# Fitting a minibinder to a charged helical face of a LemA family protein

A binder for this site had to cover an aromatic ring set among acidic, basic and polar side chains. Covering a ring sheds water favorably, but burying a nearby charge without a partner carries a cost. The target was a LemA family protein from Cytophagales, possibly a single domain of it, and the binder was a 73-residue minibinder.

Target sequence: MKRFQSVCWICLIGALGAGSGCVQQKANEKSASFSLTDSLTEVYLNLQDSILTSWNLMINDDNKKIKAMHNLVHELQVTGQFDAEKLKTLDHRIDQLKRIRYTPKSIVNADVVDEYDFASNSLVTELVVLAESHSAYAYNTTMQGLVEEIRMAEQRIENYRATYDAVVNQYNKFILVNKEHMKEIDNSSSVEKKPVFEMVSE

Starting binder: ASEGEIQAVLAEFEPVLAELIRQGGGSPKLEPLAEQAIRELASRFPLTPREAADLWERGAKIFIRLRREYRRQ

The two are predicted to dock like this:
């Protein structure tokens, strides 16, 4: 949280430097230009770190949801109350989630995100219905706890995606605003806008 | 079950999903109905649990594609 506020402060300093771009070509301003470049580089690296961190936090939370789903299927299996083949099918469907899950690049394709969300939401719905219909659900604190974990993870998805999108939008704005300095900051051919979950079609 | 049998099931499934989408007007609230339709159709065939899961995944891909195509008209 303090680190996020520091990034915003540094961006304001960088914006002031960008406003002085025409003056940066004078010989007497080379030391000011180097100081500006160092500040912009720090903001750039912090934005990249924030993108990676926000992505990993989101994915780690999703992995916990998937593990809770597996644990819930196992809990349902050991009770013997439901059809064993049905539970095995659900377990295989859960196994598919990590393979079909979106990546930072693939979210540009809304079908990839929609497919994952459809698969995950369908599993959550069925698993919760099975658990809550279980004759001992009211007394099974393990099963209740797993259902709660899954529901809470479902409630966090929108916030994780919004947090990720916010950092990526800051990055995309930064590279646009500072494009005249980007060769000095990062001379790689990979400096491009990154997709967000709330995409605007080009 | 063979790939040929799975493809035959999916070929029967695609018109069902297309009609579901048409009747629901492409509403985002079709997902529970589509999930139920995929599961119900798969249950009519003697599939192993892995085969049933694979069929569900392939049916889901078809549903998402058809829904997006409908929304584009």
């Amino acid at each position: 949280m303090k680190r996020f506020q520091s990034v915003c402060w540094i961006c304001l300093i960088g914006a002031l430097g960008a406003g002085s771009g025409c003056v940066q070509q004078k010989a007497n301003e080379k030391s000011a230009s180097f100081s500006l470049t160092d500040s912009l580089t720090e903001v750039y690296l912090n934005l990249q770190d924030s993108i990676l961190t926000s992505w990993n936090l989101m994915i780690n939370d999703d992995n916990k949801k998937i593990k809770a789903m597996h644990n819930l299927v196992h809990e349902l299996q050991v009770t013997g109350q439901f059809d064993a083949e049905k539970l095995k099918t659900l377990d295989h469907r859960i196994d598919q989630l990590k393979r079909i899950r979106y990546t930072p690049k693939s979210i540009v394709n809304a079908d990839v995100v929609d497919e994952y969300d459809f698969a995950s939401n369908s599993l959550v719905t069925e698993l919760v219905v099975l658990a809550e219909s279980h004759s001992a659900y009211a007394y099974n604190t393990t099963m209740q706890g797993l259902v709660e974990e899954i529901r809470m993870a479902e409630q966090r998805i929108e916030n994780y995606r919004a947090t990720y999108d916010a950092v990526v939008n800051q990055y995309n704005k930064f590279i646009l605003v500072n494009k005249e300095h980007m060769k000095e900051i990062d001379n790689s051919s990979s400096v491009e806008k990154k997709p967000v979950f709330e995409m605007v079609s080009e | 079950a063979s790939e040929g049998e799975i493809q035959a099931v999916l070929a029967e499934f695609e018109p069902v999903l297309a009609e579901l989408i048409r009747q629901g007007g492409g509403s985002p609230k079709l997902e529970p109905l589509a999930e139920q339709a995929i599961r119900e159709l798969a249950s009519r065939f003697p599939l192993t649990p892995r085969e049933a899961a694979d069929l569900w995944e392939r049916g889901a891909k078809i549903f998402i594609r058809l829904r997006r195509e409908y929304r584009r008209q």

The binder's second and third helices met around target Phe118. The third also ran from target Glu85, past His92, Arg93 and Gln96, to the acidic patch of Asp111, Asp114 and Glu115.

All structures and outcomes here were computed predictions, and none was measured. Each mutant carried a pair of binder mutations and was compared with the baseline, the best design up to that point.

## 1. R50E and E57L

The predicted effect of R50E with E57L was positive. Both lay on the third helix, where Glu50 rested against target His92 as arginine had. Binder Glu57 had formed a hydrogen bond with target Gln96 and a salt bridge with Arg99, but sat near the like-charged Glu115. Leucine gave up those polar interactions and lay against Gln96 and Ile100. Nonpolar contact and relief of repulsion may have outweighed the losses, which included binder Arg67's salt bridge to Asp114. Both mutations were carried forward.

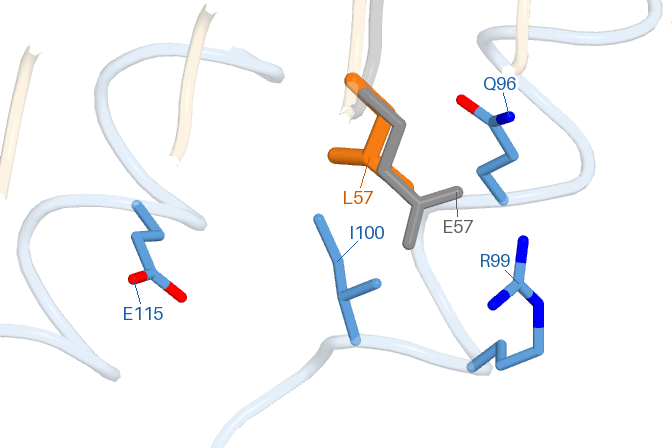
E57L, with the old side chain in gray, the new one in orange and target Gln96, Arg99, Ile100 and Glu115 in blue. In every panel, a dashed line is a polar contact in that particular model; the text goes by what most predictions agree on, which may be fewer bonds.

## 2. E35D and W56Q

Combining E35D with W56Q had a positive predicted effect. On the second helix, binder Glu35 had by then paired with target Arg93 while lying near Glu126. The shorter aspartate hydrogen-bonded to Ser122 instead, perhaps easing repulsion from Glu126. Binder Gln56 surrendered tryptophan's contacts with Phe118, Ala119 and Ser122 but hydrogen-bonded to Arg93, and binder Ala34 reached Phe118. This mutant became the baseline.

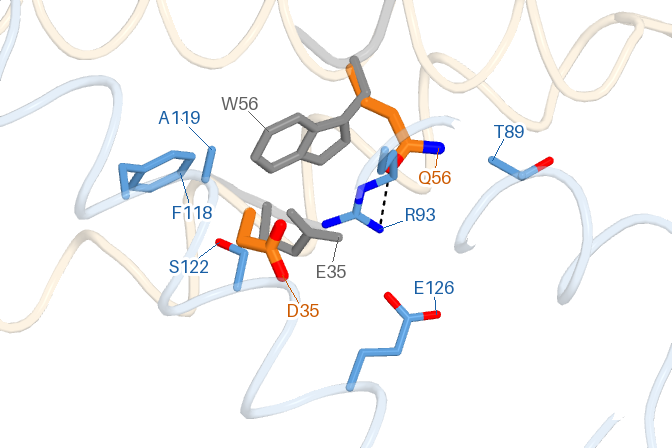
E35D and W56Q beside target Arg93, Phe118, Ala119, Ser122 and Glu126.

## 3. L57I and R68F

For L57I with R68F, the predicted effect was strongly negative, and the model could not place the binder reliably. Phenylalanine could not reproduce binder Arg68's salt bridge with target Asp111. Isoleucine, which branches close to the backbone, may also have fitted Gln96 and Ile100 less well than leucine. Either could have been responsible.

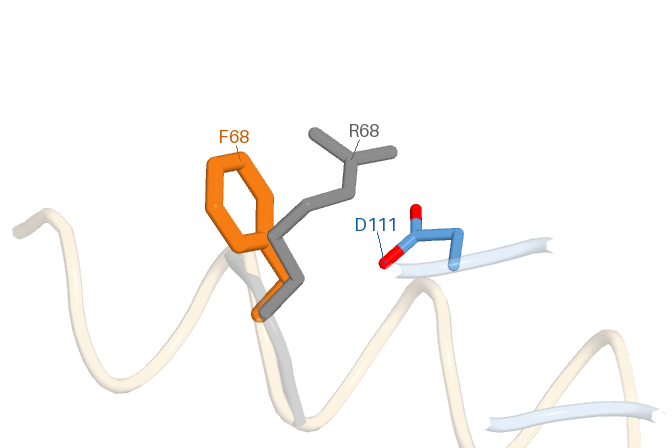
R68F near target Asp111, with the mutant overlaid on the baseline's pose.

## 4. E31D and E50F

E31D and E50F together had a negative predicted effect. Binder Asp31, on the second helix, still touched target Phe118, but Phe50 lost glutamate's steady contact with His92. Binder Ile38 left Phe118 as Asp35 reached it, and binder Arg39 came near the like-charged Arg93. The new ring apparently added nonpolar surface without finding a partner.

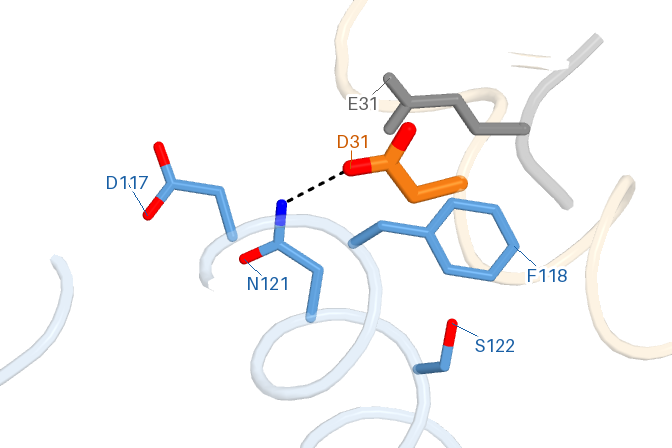
E31D among target Asp117, Phe118, Asn121 and Ser122.

## 5. A53D and I64K

The mutant carrying A53D and I64K showed a strongly negative predicted effect and had no dependable bound arrangement. Binder Ala53 had nestled against target His92 and Arg93, with a backbone hydrogen bond to Gln96, so aspartate may have been too large or too costly to bury. Binder Ile64 had bridged Phe118 and the acidic patch. Lysine offered that patch a complementary charge, but perhaps at the expense of close nonpolar contact.

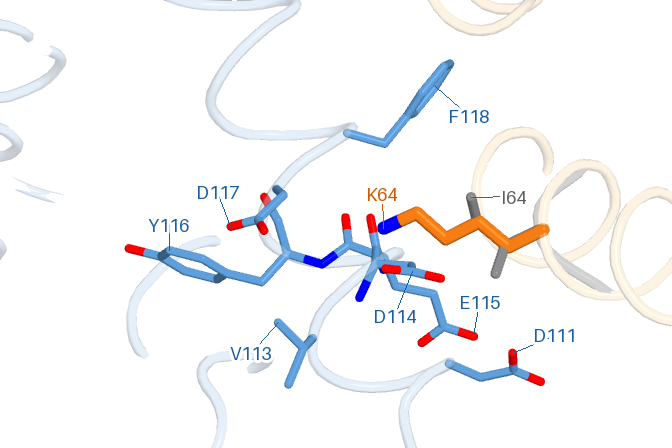
I64K by target Asp111, Asp114, Glu115 and Phe118, with the mutant overlaid on the baseline's pose.

## 6. A53Q and L57Y

With A53Q and L57Y, the predicted effect was strongly negative. Binder Gln53 kept none of alanine's steady contacts, and Tyr57 left target Gln96 and Ile100, only grazing Glu115. The binder shifted, gaining contacts with Asn121 and Thr125 but losing those of its Ile38 with Phe118, Arg39 with Glu126 and Pro49 with Glu85. Larger side chains on adjacent turns probably kept the third helix from seating.

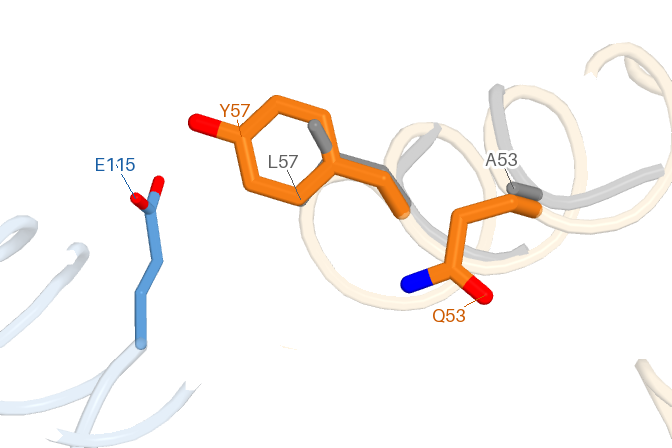
A53Q and L57Y with target Glu115, the old binder overlaid on the new pose.

## 7. F63H and I64L

F63H paired with I64L gave a strongly negative predicted effect. Binder His63 still met target Phe118, though with a smaller, more polar ring. Leu64 retained Glu115 and Phe118 but lost isoleucine's contacts with Asp111 and Asp114. Binder Ala34 and Ile38 also parted from Phe118, suggesting that the enclosure around this ring depended on shape as well as hydrophobicity.

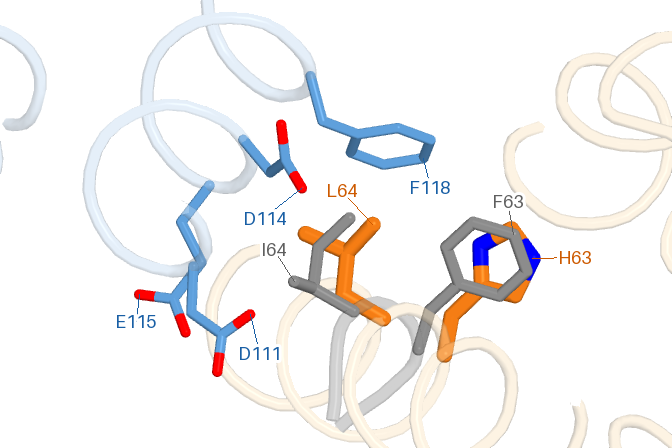
F63H and I64L facing target Asp111, Asp114, Glu115 and Phe118.

## 8. E31L and R68K

The predicted effect of E31L plus R68K was strongly negative. Binder Leu31 touched target Phe118 as glutamate had, and Lys68 preserved the salt bridge with Asp111. The only contact lost was between binder Ile64 and Asp111, too little to explain so large a decline.

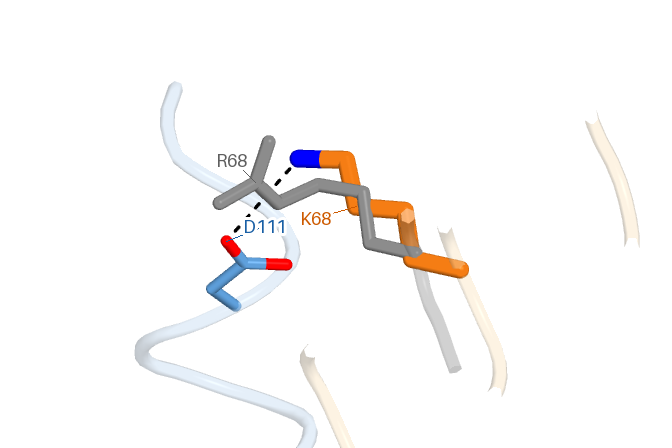
R68K next to target Asp111.

## 9. F63L and R68M

Introducing F63L and R68M had a strongly negative predicted effect, leaving the binder's position uncertain. Leucine removed an aromatic neighbor of target Phe118, while methionine kept a long side chain but lacked the charge to pair with Asp111. Their separate costs could not be judged.

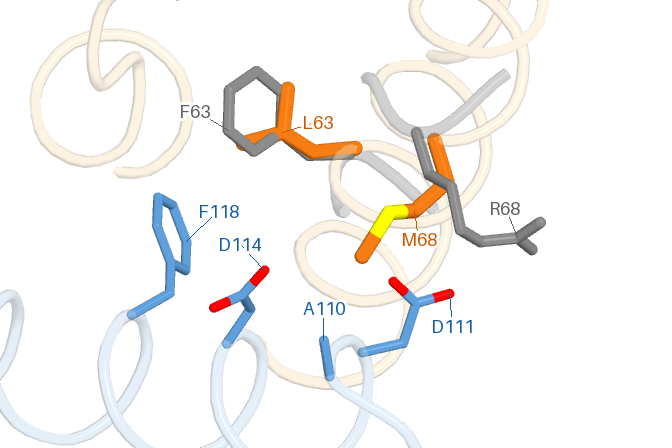
F63L and R68M near target Asp111, Asp114 and Phe118, with the mutant overlaid on the baseline's pose.

## 10. P28K and Q56F

For P28K with Q56F, the predicted effect was positive. Binder position 28, on the second helix, had no lasting target contact as either proline or lysine. Phe56 gave up glutamine's hydrogen bond to target Arg93, but stayed against that residue and reached Phe118 and Ser122. An aromatic ring plausibly suited a spot between an arginine and a phenylalanine, although Lys28 could have helped indirectly through the helix. Both mutations entered the baseline.

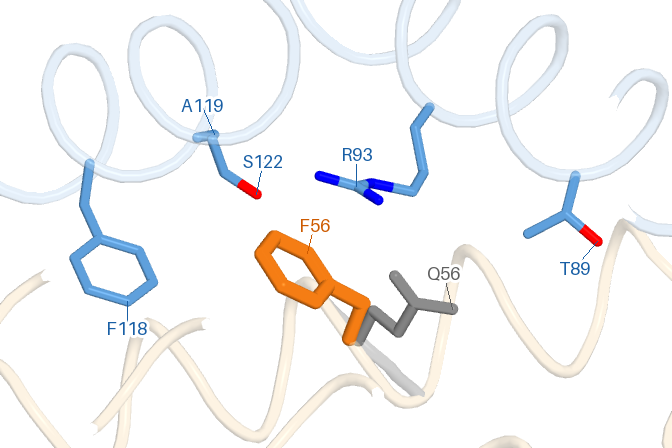
Q56F among target Thr89, Arg93, Phe118, Ala119 and Ser122.

## 11. F56L and R68K

F56L with R68K was about neutral in predicted effect, and the baseline stood. Binder Leu56 kept target Arg93 but lost Phe118 and Ser122, while Lys68 maintained the Asp111 salt bridge. The ring at 56 therefore seemed dispensable. Tolerance of Lys68 here also cast suspicion on E31L in mutant 8, although the baselines differed.

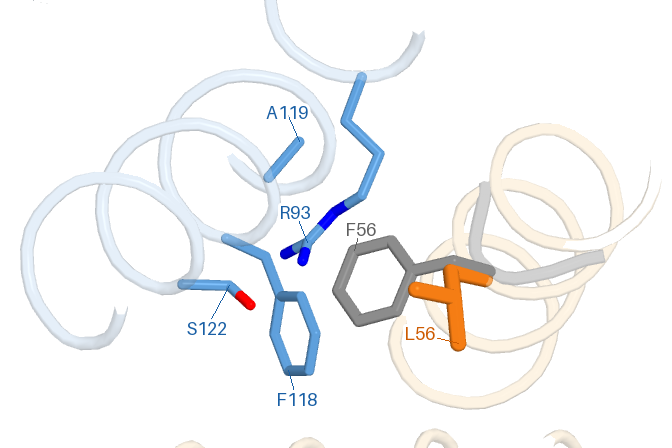
F56L beside target Arg93, Phe118, Ala119 and Ser122.

## 12. L57V and K61I

The predicted effect was strongly negative for L57V with K61I, and no convincing complex emerged. Valine may have been too short to replace binder Leu57 against target Gln96 and Ile100. Isoleucine at 61 removed a positive charge from beside target Glu115. Both also branch near the backbone, which tends to disfavor a helix.

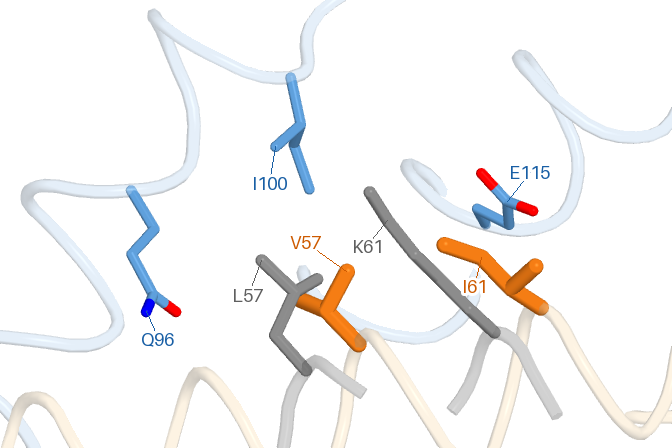
L57V and K61I by target Gln96, Ile100 and Glu115, with the mutant overlaid on the baseline's pose.

## 13. F56K and L57E

Together, F56K and L57E had a strongly negative predicted effect, with no trustworthy placement of the binder. Lysine put a positive charge where binder Phe56 had lain against target Arg93, and glutamate removed Leu57's nonpolar contact with Ile100. Since the starting design had bound with Glu57 in the model, repulsion at 56, or the combination, seemed a likelier cause than glutamate alone.

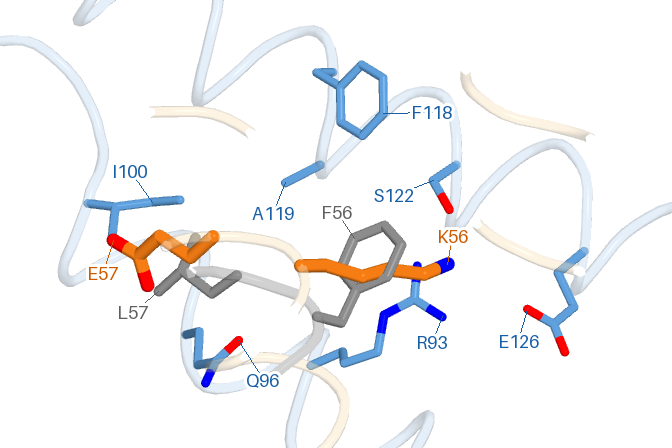
F56K and L57E near target Arg93, Gln96, Ile100 and Phe118, with the mutant overlaid on the baseline's pose.

## 14. D35A and F56R

D35A combined with F56R produced a strongly negative predicted effect. Binder Ala35 touched target Phe118 but lacked aspartate's hydrogen bond to Ser122. Arg56 lost phenylalanine's contacts with Phe118 and Ser122 and lay against the like-charged Arg93. The binder moved, drawing its Pro49 away from Glu85 and Lys88 and its Ile38 from Phe118, while gaining contacts with Asn121, Thr125 and Asp114. Repulsion at 56 was again a plausible contributor.

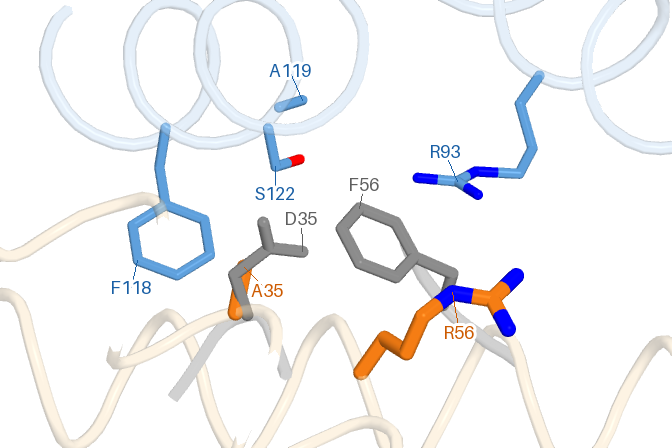
D35A and F56R with target Arg93, Phe118, Ala119 and Ser122.

## 15. F56Q and A60N

The predicted effect of F56Q with A60N was roughly neutral, so neither was kept. Binder Gln56 touched only target Arg93, and Asn60 met Phe118 as alanine had. Binder Ala34 and Ile38 left Phe118, and Asp35 traded its Ser122 hydrogen bond for a salt bridge with Arg93, near Glu126. That bridge and another between binder Lys61 and Glu115 may have offset the losses.

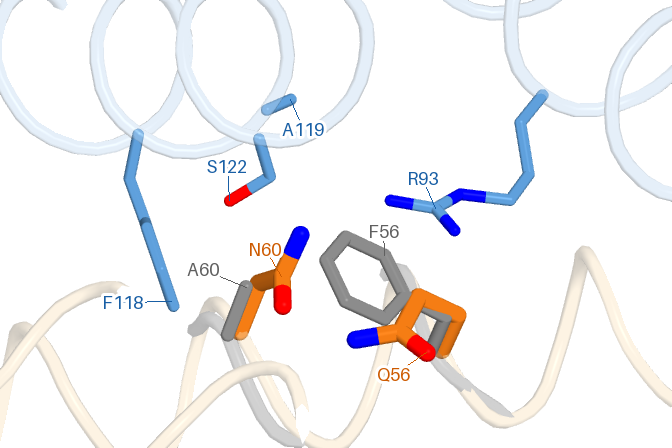
F56Q and A60N near target Arg93, Phe118, Ala119 and Ser122.

## 16. R39M and L57K

For R39M and L57K, the predicted effect was negative. On the second helix, Met39 escaped arginine's repulsion from target Arg93 but forfeited its salt bridge with Glu126, merely brushing the surface. Binder Lys57 still lay along Gln96 and Ile100, presumably through its aliphatic stem. The hydrogen bonds from binder Ala53 to Gln96 and Asp35 to Ser122 disappeared, as did Phe56's contact with Ser122. New salt bridges from binder Asp35 and Lys61 apparently did not compensate.

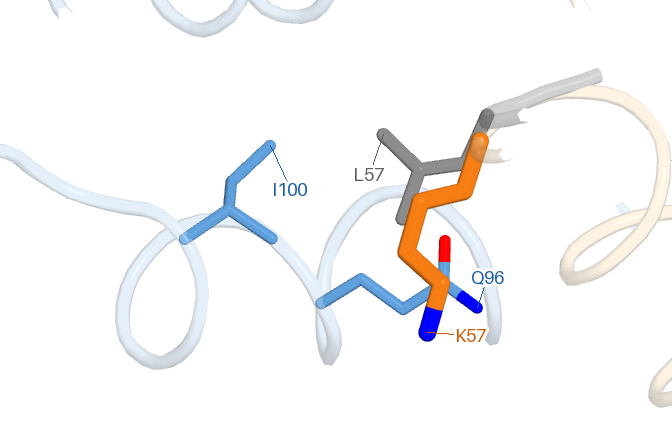
L57K against target Gln96 and Ile100.

## What this target wants from a binder

The best design was mutant 10, carrying P28K, E35D, R50E, W56F and E57L relative to the start. Its predicted binding was far better than the starting design's, and its interface was modelled with confidence.

Final binder: ASEGEIQAVLAEFEPVLAELIRQGGGSKKLEPLADQAIRELASRFPLTPEEAADLFLRGAKIFIRLRREYRRQ

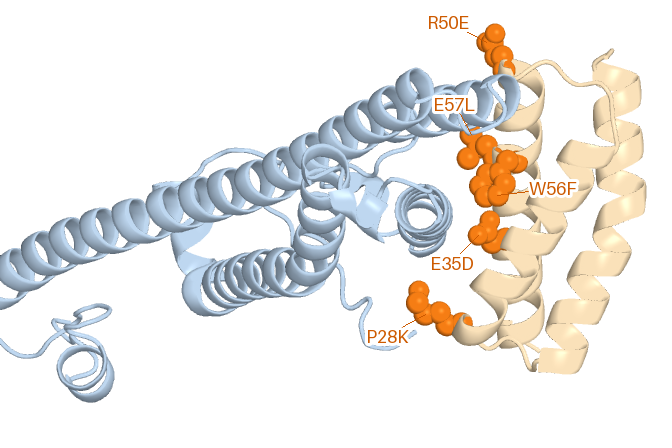
The final complex, with the target in pale blue, the binder in pale orange and side chains that differ from the start as orange spheres.

Because mutations always came in pairs, preferences at single positions remained inferences. The predictions favored enclosing target Phe118 between two helices, using binder Glu31, Ala34, Ile38, Phe56, Ala60 and Phe63. Position 56, against target Arg93, suited an uncharged side chain, whether phenylalanine, leucine or glutamine. Further along the third helix, the predictions favored a small alanine at 53 against His92 and Arg93, and leucine at 57 against Gln96 and Ile100. Binder Pro49 and Glu50 held that end of the interface.

Around this core, the favored design placed binder Asp35 for a hydrogen bond to target Ser122 and Arg39 for a salt bridge to Glu126. It met the acidic patch with Ile64 and positive side chains at 61, 67 and 68, with lysine tolerated at 68 in one setting.

The predictions argued against a positive charge at 56, anything larger than alanine at 53, and isoleucine, valine or tyrosine at 57. They also disfavored removing the charge at 68 or replacing Phe63 and Ile64, even with similar side chains.